# Exploring a minibinder's interface with a cupin protein

The target, a cupin type-2 domain-containing protein from Pseudomonadota: MALSADVRRVVTTIDRNDKAVVLFDGATPHKKVRPQTQTVSRLLWVTDQTPADLSGTADRAAIDIGIMPPRGGTVFRIVEFPPETPETSKLDPSTMHQSLGDGAPKRGLPPRHPAMHRTRTVDYAVVMAGEIDMLLDDSEIHLKAGDVLVQQGTNHAWVNRGTEPCRIAFILIDAKEP

The starting minibinder, 63 residues long: GGSSEDDEFEKAYAKFMKLAKEAQKKDPNFLAPDSPLYNPDSKDSKIVKEAREAMKAFQQFLI

In silico complex, binder last:
């Protein structure tokens, strides 16, 4: 939906009197925008061990952290992927047929994309709004709002070939190589 | 470092986008080694190698 729309984050905890209470409730303050791609990231929570530590009242998302979770931990984000720009669309191998003007729909498996990568994680993902393509090594999957994904450290690229932003909730879980 | 990784991503991405335009002129298929149109000779060119290095650098910062 809108790239700038706030996400309400609710975090609960056990207070000093052993009562379940709300610790945080509001628009998450941990928003970052990548200026060149216009990808929007909102960090929601981080755990740094398994089993997770339930103690304390700190905002565990108030941390300067990259994509990867801590060792033995998890990272919970919401990411918004805008549509490919005309500049990046020219680098998408699946559109080269169309840019050459033959008009025929491309068939077969997509070639590699510049955004192909992997992380050593198990990822749980939920598409919250919009739609997106997820490219694998020799196949691709179209995902839309309501679809869910479990990704086990596979090569992939997130490519929004539509006209509207796609919003996805991600939980990345530190994993070991098979 | 998250803020350091943000700066590294932006630098590598900008470098890649600049080099990719030139690499694509040399070989439109330089990103598609599995394509039957791929020219393996182009992978040895300086511009293609630099574009691929910049590509690998920003890819590590993607979700």

The site combined exposed loops with a hydrophobic pocket. The binder's first helix ran past target Asp64 and the stretch from Lys32 to Thr37, reaching toward target Glu87 and Leu91. Its connecting loop and second helix met the target loop from Arg112 to His117. Its C-terminal Ile63 sat in the pocket, among target Ile67, Val79, Phe81, Phe170 and Leu172.

All structures and binding effects described here were predicted by a model, not measured in a laboratory. Each design was made from the best one so far, called the parent, and compared with it.

## The C-terminal tail and the edges of the site

The first design was Phe16Met/Leu62Ser. Binder Phe16 had rested against target Leu91 and Pro114, while binder Leu62 lay on target Ala115 and His117 and hydrogen-bonded to the latter through its backbone. Computed binding went down sharply. The model could not place the binder reliably, perhaps because serine offers much less nonpolar surface than leucine, though losing the aromatic ring may also have mattered.

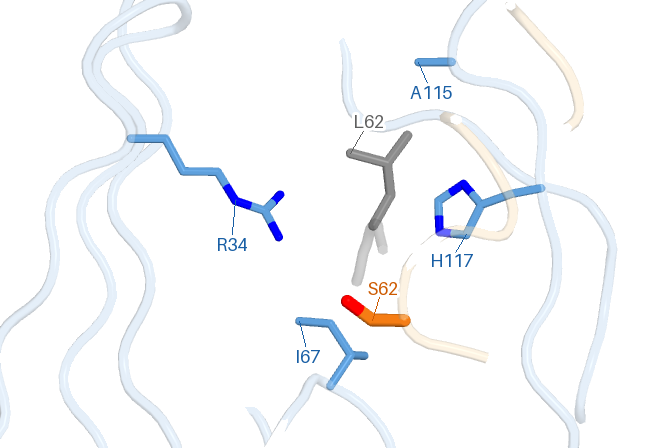
Leu62Ser overlaid on the parent's pose, with the old side chain gray, the new one orange, and target Arg34, Ile67, Ala115 and His117 blue. Throughout, dashed lines are the polar contacts of just the one model drawn; the text counts only contacts that most of the models share.

Glu5Asp shortened a first-helix side chain that had only grazed target Gly66 and Ile67. This design was superior by the score and became the parent. Binder Asp5 kept the negative charge and just a faint contact with target Gly66, so the contacts did not explain the gain.

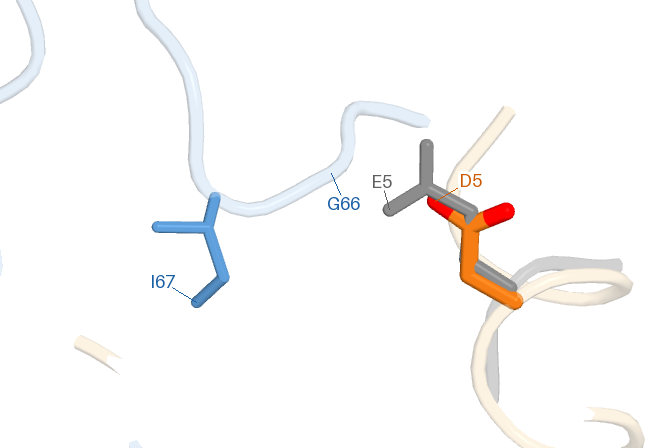
Glu5Asp beside target Gly66 and Ile67.

Leu62Lys/Ile63Thr changed both tail residues. Next to Leu62, binder Ile63 had filled the pocket while its backbone hydrogen-bonded to target His117, His156 and Trp158. The pair proved far inferior by the score, and no dependable bound structure emerged. A charged lysine and a small, polar threonine were probably poor matches for surfaces that had held hydrocarbon side chains.

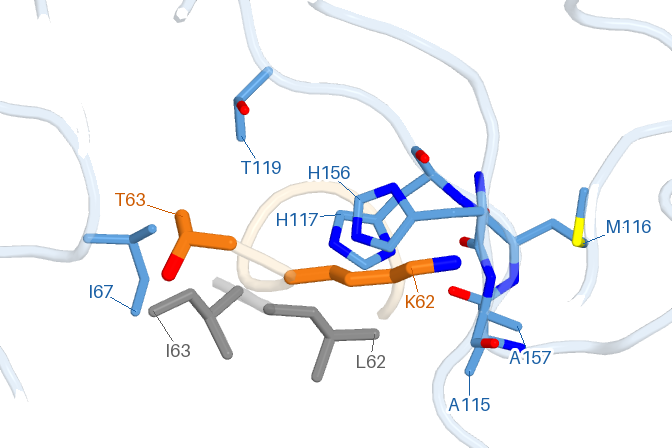
Leu62Lys/Ile63Thr overlaid on the parent's pose, near target Ile67, Ala115, His117 and His156.

Tyr38Glu/Leu62Ala altered a binder loop residue with no lasting target contact, along with the leucine on target Ala115 and His117. Computed binding fell steeply, and the binder's position became uncertain. Alanine may have been too short to cover that patch, although the new loop charge could have contributed.

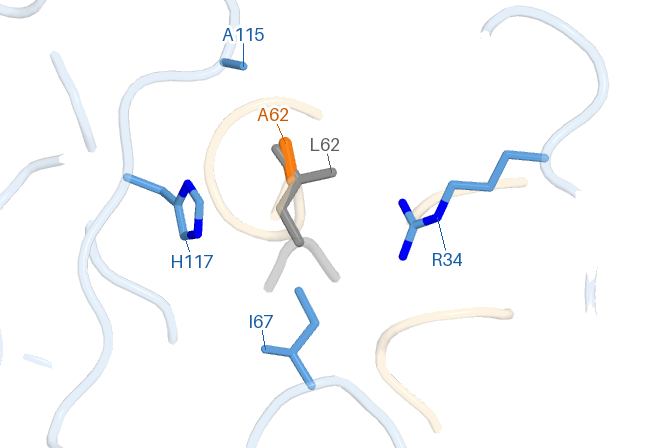
Leu62Ala with target Arg34, Ile67, Ala115 and His117.

## The helices and their connecting loop

In Met17Arg/Tyr38Ile, the same binder tyrosine changed together with a methionine that had leaned on target Glu87 and Leu91. The score put this design far below the parent. The binder shifted: Ile38 settled against target Arg112, Arg17 only skimmed target Glu87 and Thr88, and binder Gly2 lost its backbone hydrogen bond to target Asp64. Arginine formed no salt bridge with the nearby glutamate, so it may have given up methionine's packing for little return.

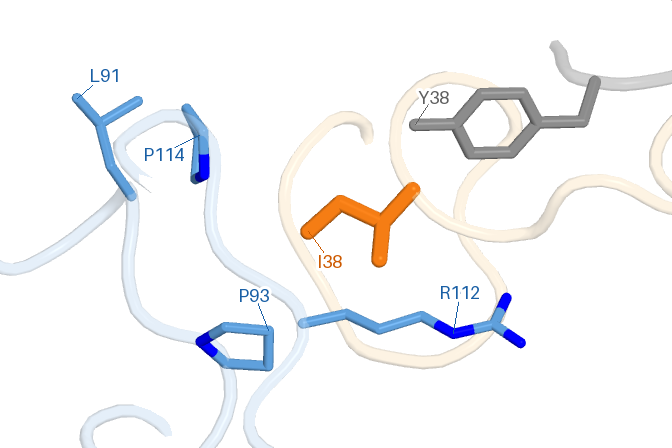
Tyr38Ile near target Leu91, Pro93, Arg112 and Pro114, with the parent overlaid on the new pose.

Lys11Glu/Ala14Gly involved two first-helix positions. Binder Lys11 had no persistent partner, and Ala14 lightly touched target Gln36. Computed binding went up, and both substitutions were carried forward. Neither new residue added a contact, but binder Glu10 gained a hydrogen bond to the backbone of target Gln36, and binder Pro33 met target Leu109. The bond from binder Gly2 to target Asp64 was lost. A subtle resettling of the helix might explain the gain, which could not be assigned to either substitution alone.

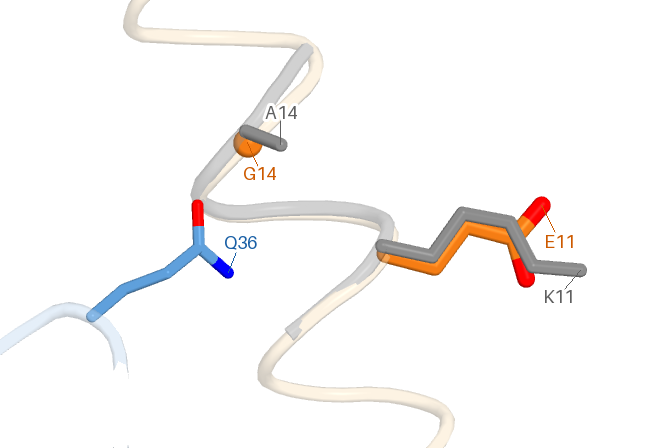
Lys11Glu/Ala14Gly with target Gln36.

Gly14Ala/Phe61Tyr restored the alanine beside target Gln36 and added a hydroxyl to binder Phe61, whose backbone hydrogen-bonded to target Arg34. The result was a large drop in computed binding. Tyr61 kept that bond, and binder Gly2 regained target Asp64, while binder Pro33 lost target Leu109. This partly reversed the previous contact changes, suggesting a role for position 14, but the hydroxyl could also have been responsible for the drop.

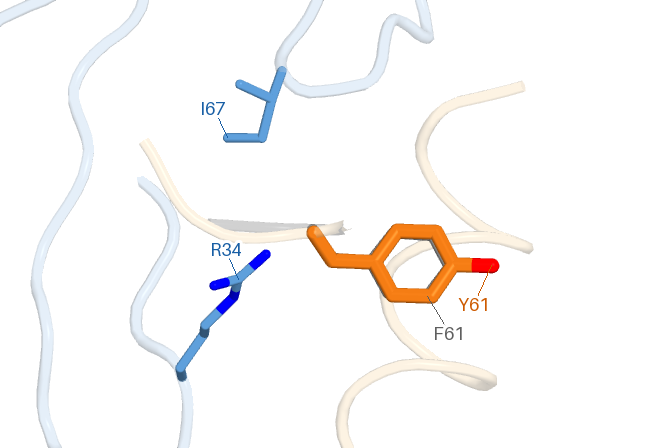
Phe61Tyr beside target Arg34 and Ile67.

Gln24Val/Ala32Asp replaced binder residues that, in this parent, merely brushed target Lys90 and Met96, respectively. Computed binding stayed about level, and the parent was retained. Val24 now grazed target Met96 and Asp32 grazed target Arg112, while binder Pro33 lost target Leu109. Trading one marginal contact for another apparently mattered little.

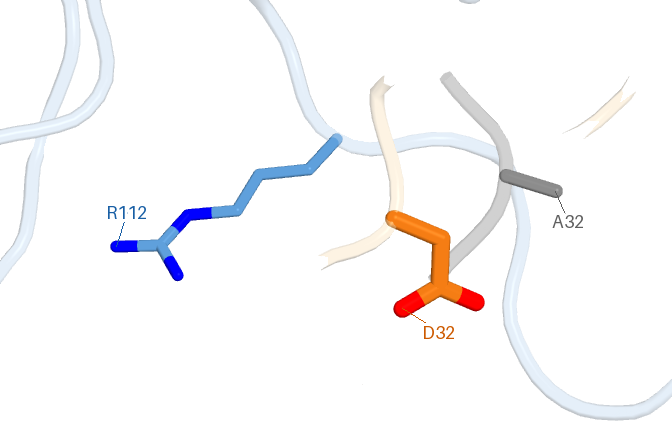
Ala32Asp near target Arg112, with the parent overlaid on the new pose.

## The two ends of the binder

Ser3Lys/Ile63Thr changed the binder's pocket isoleucine and a serine that had hydrogen-bonded to target Asp64 through both backbone and side chain. By the score, it was greatly inferior, with no convincing placement on the target. Threonine is branched like isoleucine, but its hydroxyl would probably be costly to bury. Removing the serine's side-chain bond may have added to the loss.

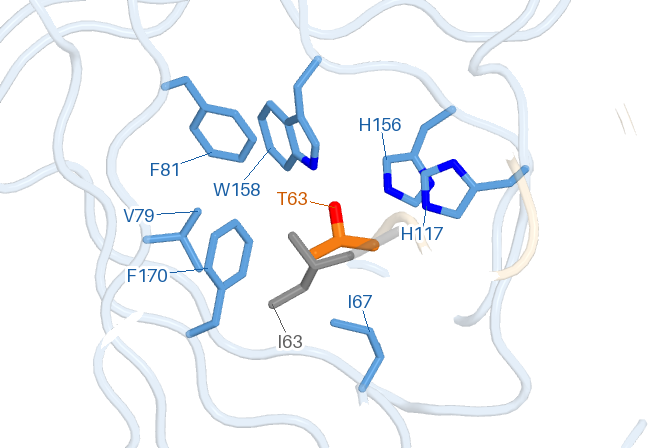
Ile63Thr overlaid on the parent's pose, among target Ile67, Val79, Phe81, Trp158 and Phe170.

Next came Gly1Arg/Leu62Met. Binder Gly1 had made glancing contact with target Asp64 and Gly66, and Leu62 still covered target Ala115 and His117. Computed binding went down a long way, leaving the complex poorly defined. Methionine is hydrophobic too, so leucine's branched shape may matter, though the added arginine prevented a firm conclusion.

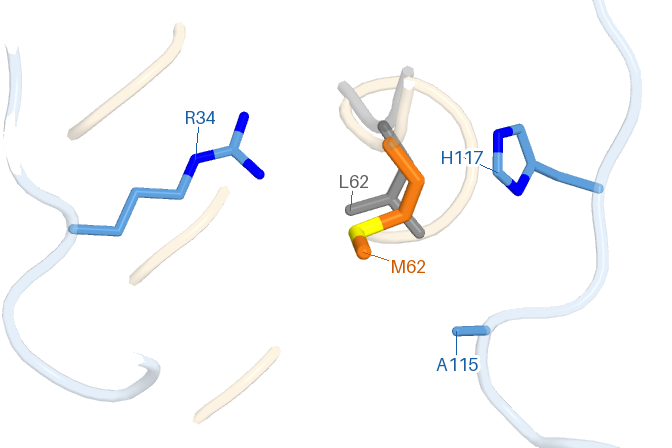
Leu62Met with target Arg34, Ala115 and His117.

## The surfaces around target Leu91 and Gln36

Gly2Ser/Leu31Tyr replaced a binder glycine loosely touching target Lys32 and Asp64 through Gly66, plus a loop leucine nestled against target Leu91 and Met96. This combination was much inferior by the score. The model found no trustworthy arrangement, possibly because tyrosine fitted the nonpolar patch poorly or serine restricted the start of the helix.

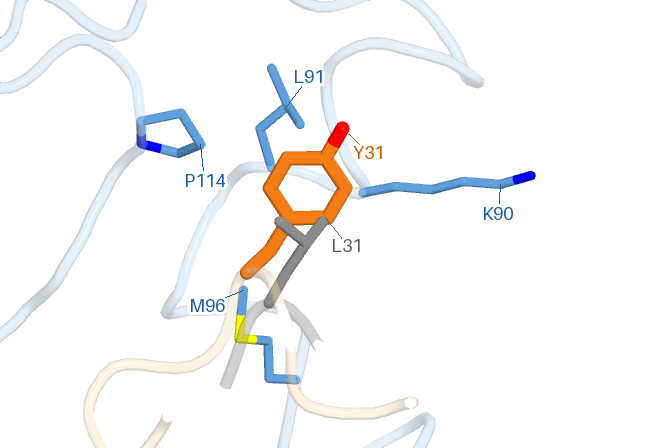
Leu31Tyr overlaid on the parent's pose, near target Lys90, Leu91, Met96 and Pro114.

Glu10Pro changed a binder residue that had lain against target Pro35 and hydrogen-bonded with target Gln36 through side chain and backbone. Computed binding plunged, and the binder had no reliable position. Proline cannot reproduce glutamate's polar contacts and lacks the backbone NH used in helical hydrogen bonding, so both the interface and the helix may have suffered.

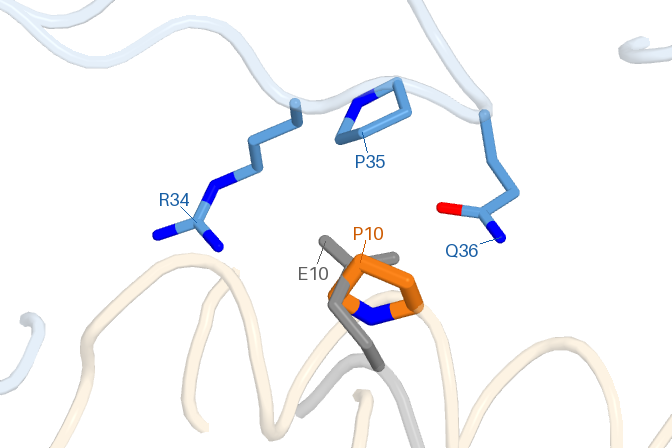
Glu10Pro beside target Arg34, Pro35 and Gln36.

Leu31Lys changed only the binder leucine on target Leu91 and Met96. It was far inferior to the parent by the score. Lys31 made just fleeting contact with target Pro93, Ser94 and Thr95, and binder Pro33 lost target Leu109. The charged side chain seemed to abandon the hydrophobic patch, suggesting that leucine's packing there was valuable.

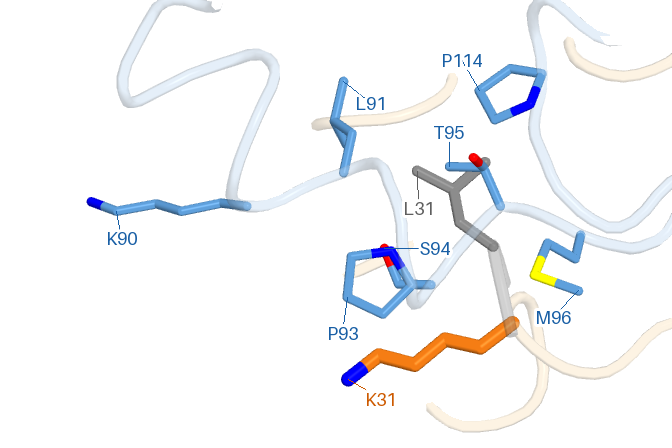
Leu31Lys with target Leu91, Pro93, Ser94, Thr95 and Met96.

Phe9Leu/Phe61Leu exchanged two binder rings for aliphatic side chains. Phe9 had rested on target Arg34 and Thr37, and the Phe61 backbone had bonded to that same arginine. Computed binding dropped heavily, with no clear docking arrangement. A flat ring can lie along an arginine in a way leucine cannot, which may explain why staying hydrophobic was insufficient at one or both positions.

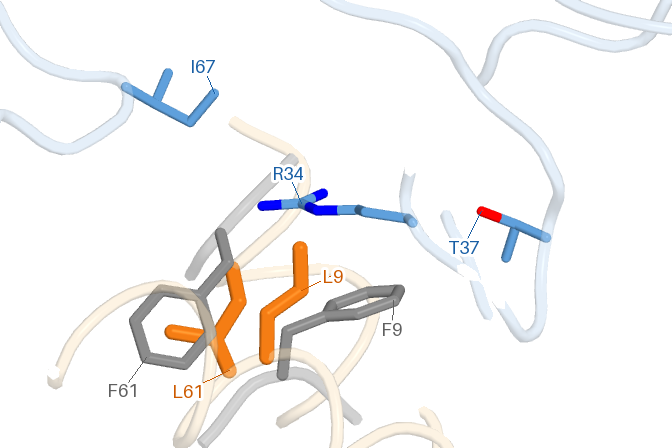
Phe9Leu/Phe61Leu overlaid on the parent's pose, with target Arg34, Thr37 and Ile67.

Asp6Leu/Glu10Leu replaced two binder acids, the first salt-bridged to target Lys32 and the second hydrogen-bonded to target Gln36. The score placed it far beneath the parent, and the model could not settle on a complex. Leucine suits helices well, so the loss of polar side-chain partners was the likelier cause.

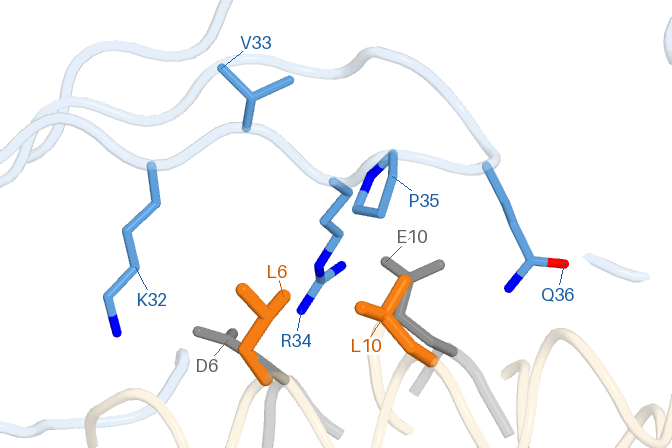
Asp6Leu/Glu10Leu overlaid on the parent's pose, along target Lys32 through Gln36.

## The polar rim and the pocket

Gln24Val/Lys46Asp altered the binder glutamine that brushed target Lys90 and a second-helix lysine with no regular target contact. Computed binding rose, making this the new parent. Neither new residue held a contact, but the backbone of binder Gly2 bonded to target Asp64 again, and binder Tyr38 gained a hydrogen bond to the backbone of target His113. Gln24Val had appeared earlier in a neutral pair, which hinted at Lys46Asp without isolating it. Any benefit was probably indirect.

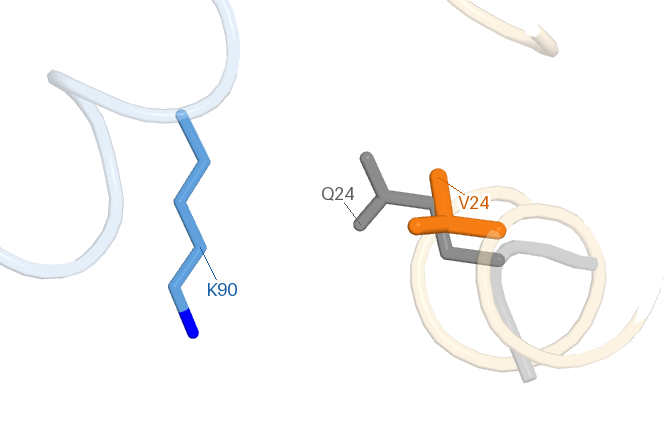
Gln24Val near target Lys90.

In Asp6Leu/Lys21Thr, both original binder residues had formed salt bridges: Asp6 with target Lys32, and Lys21 with target Glu87, against which it also packed. Computed binding went down drastically, and the binding geometry became uncertain. Neither replacement carries a charge, so the missing ion pairs offered a plausible explanation.

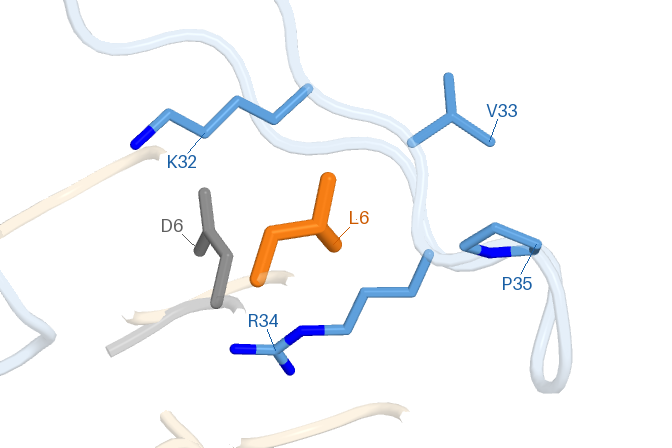
Asp6Leu beside target Lys32, Val33, Arg34 and Pro35.

Ile63His changed only the binder residue lodged among target Ile67, Val79, Phe81, Phe170 and Leu172. This design was inferior by a wide margin in the score, and no credible bound structure remained. Histidine's flat, polar ring probably suited the oily pocket poorly, consistent with the designs that put threonine there.

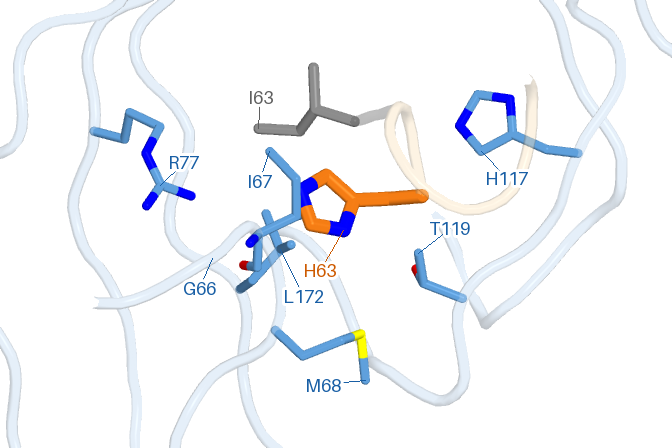
Ile63His overlaid on the parent's pose, near target Ile67, Arg77, His117 and Leu172.

## The interface as a whole

The best design carried Glu5Asp/Lys11Glu/Ala14Gly/Gln24Val/Lys46Asp. It was far superior to the starting binder by the score, and its interface was predicted with confidence.

Its sequence: GGSSDDDEFEEAYGKFMKLAKEAVKKDPNFLAPDSPLYNPDSKDSDIVKEAREAMKAFQQFLI

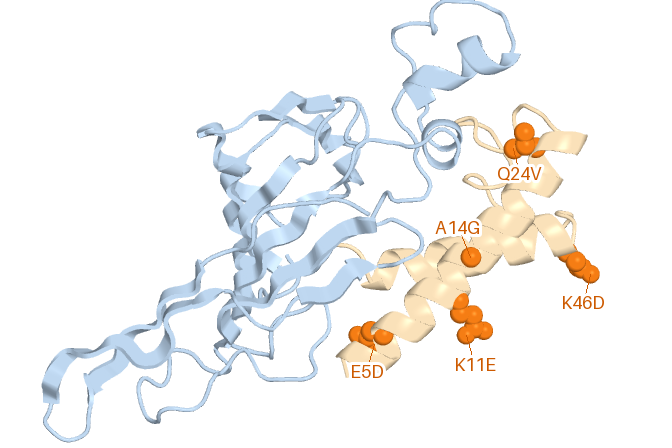
The final complex, with the target pale blue, the binder pale orange and the side chains that differ from the start as orange spheres.

The predictions favored a binder with a branched, hydrophobic tail: Ile63 in the pocket and Leu62 on target Ala115 and His117, both secured by backbone hydrogen bonds. They also favored binder Leu31 against target Leu91 and Met96, and binder Glu10 bonded to target Gln36. Single substitutions supported Ile63, Leu31 and Glu10, whereas the evidence for Leu62 came only from pairs.

Paired substitutions likewise suggested keeping an acid at binder position 6 for target Lys32, a base at 21 for target Glu87, a nonpolar side chain at 17 for target Leu91, and phenylalanines at 9 and 61 near target Arg34. Binder Phe16, Met55 and Phe58 covered target Pro114, with binder Gln59 bonding to the backbone of that loop, although their individual importance went untested.

The changes to avoid, by these predictions, were polar residues on the hydrophobic patches, leucines in place of the interface acids, and proline at position 10. Gains in computed binding came from positions with little or no direct contact, through substitutions that together made the binder more negative and left its main contact residues in place.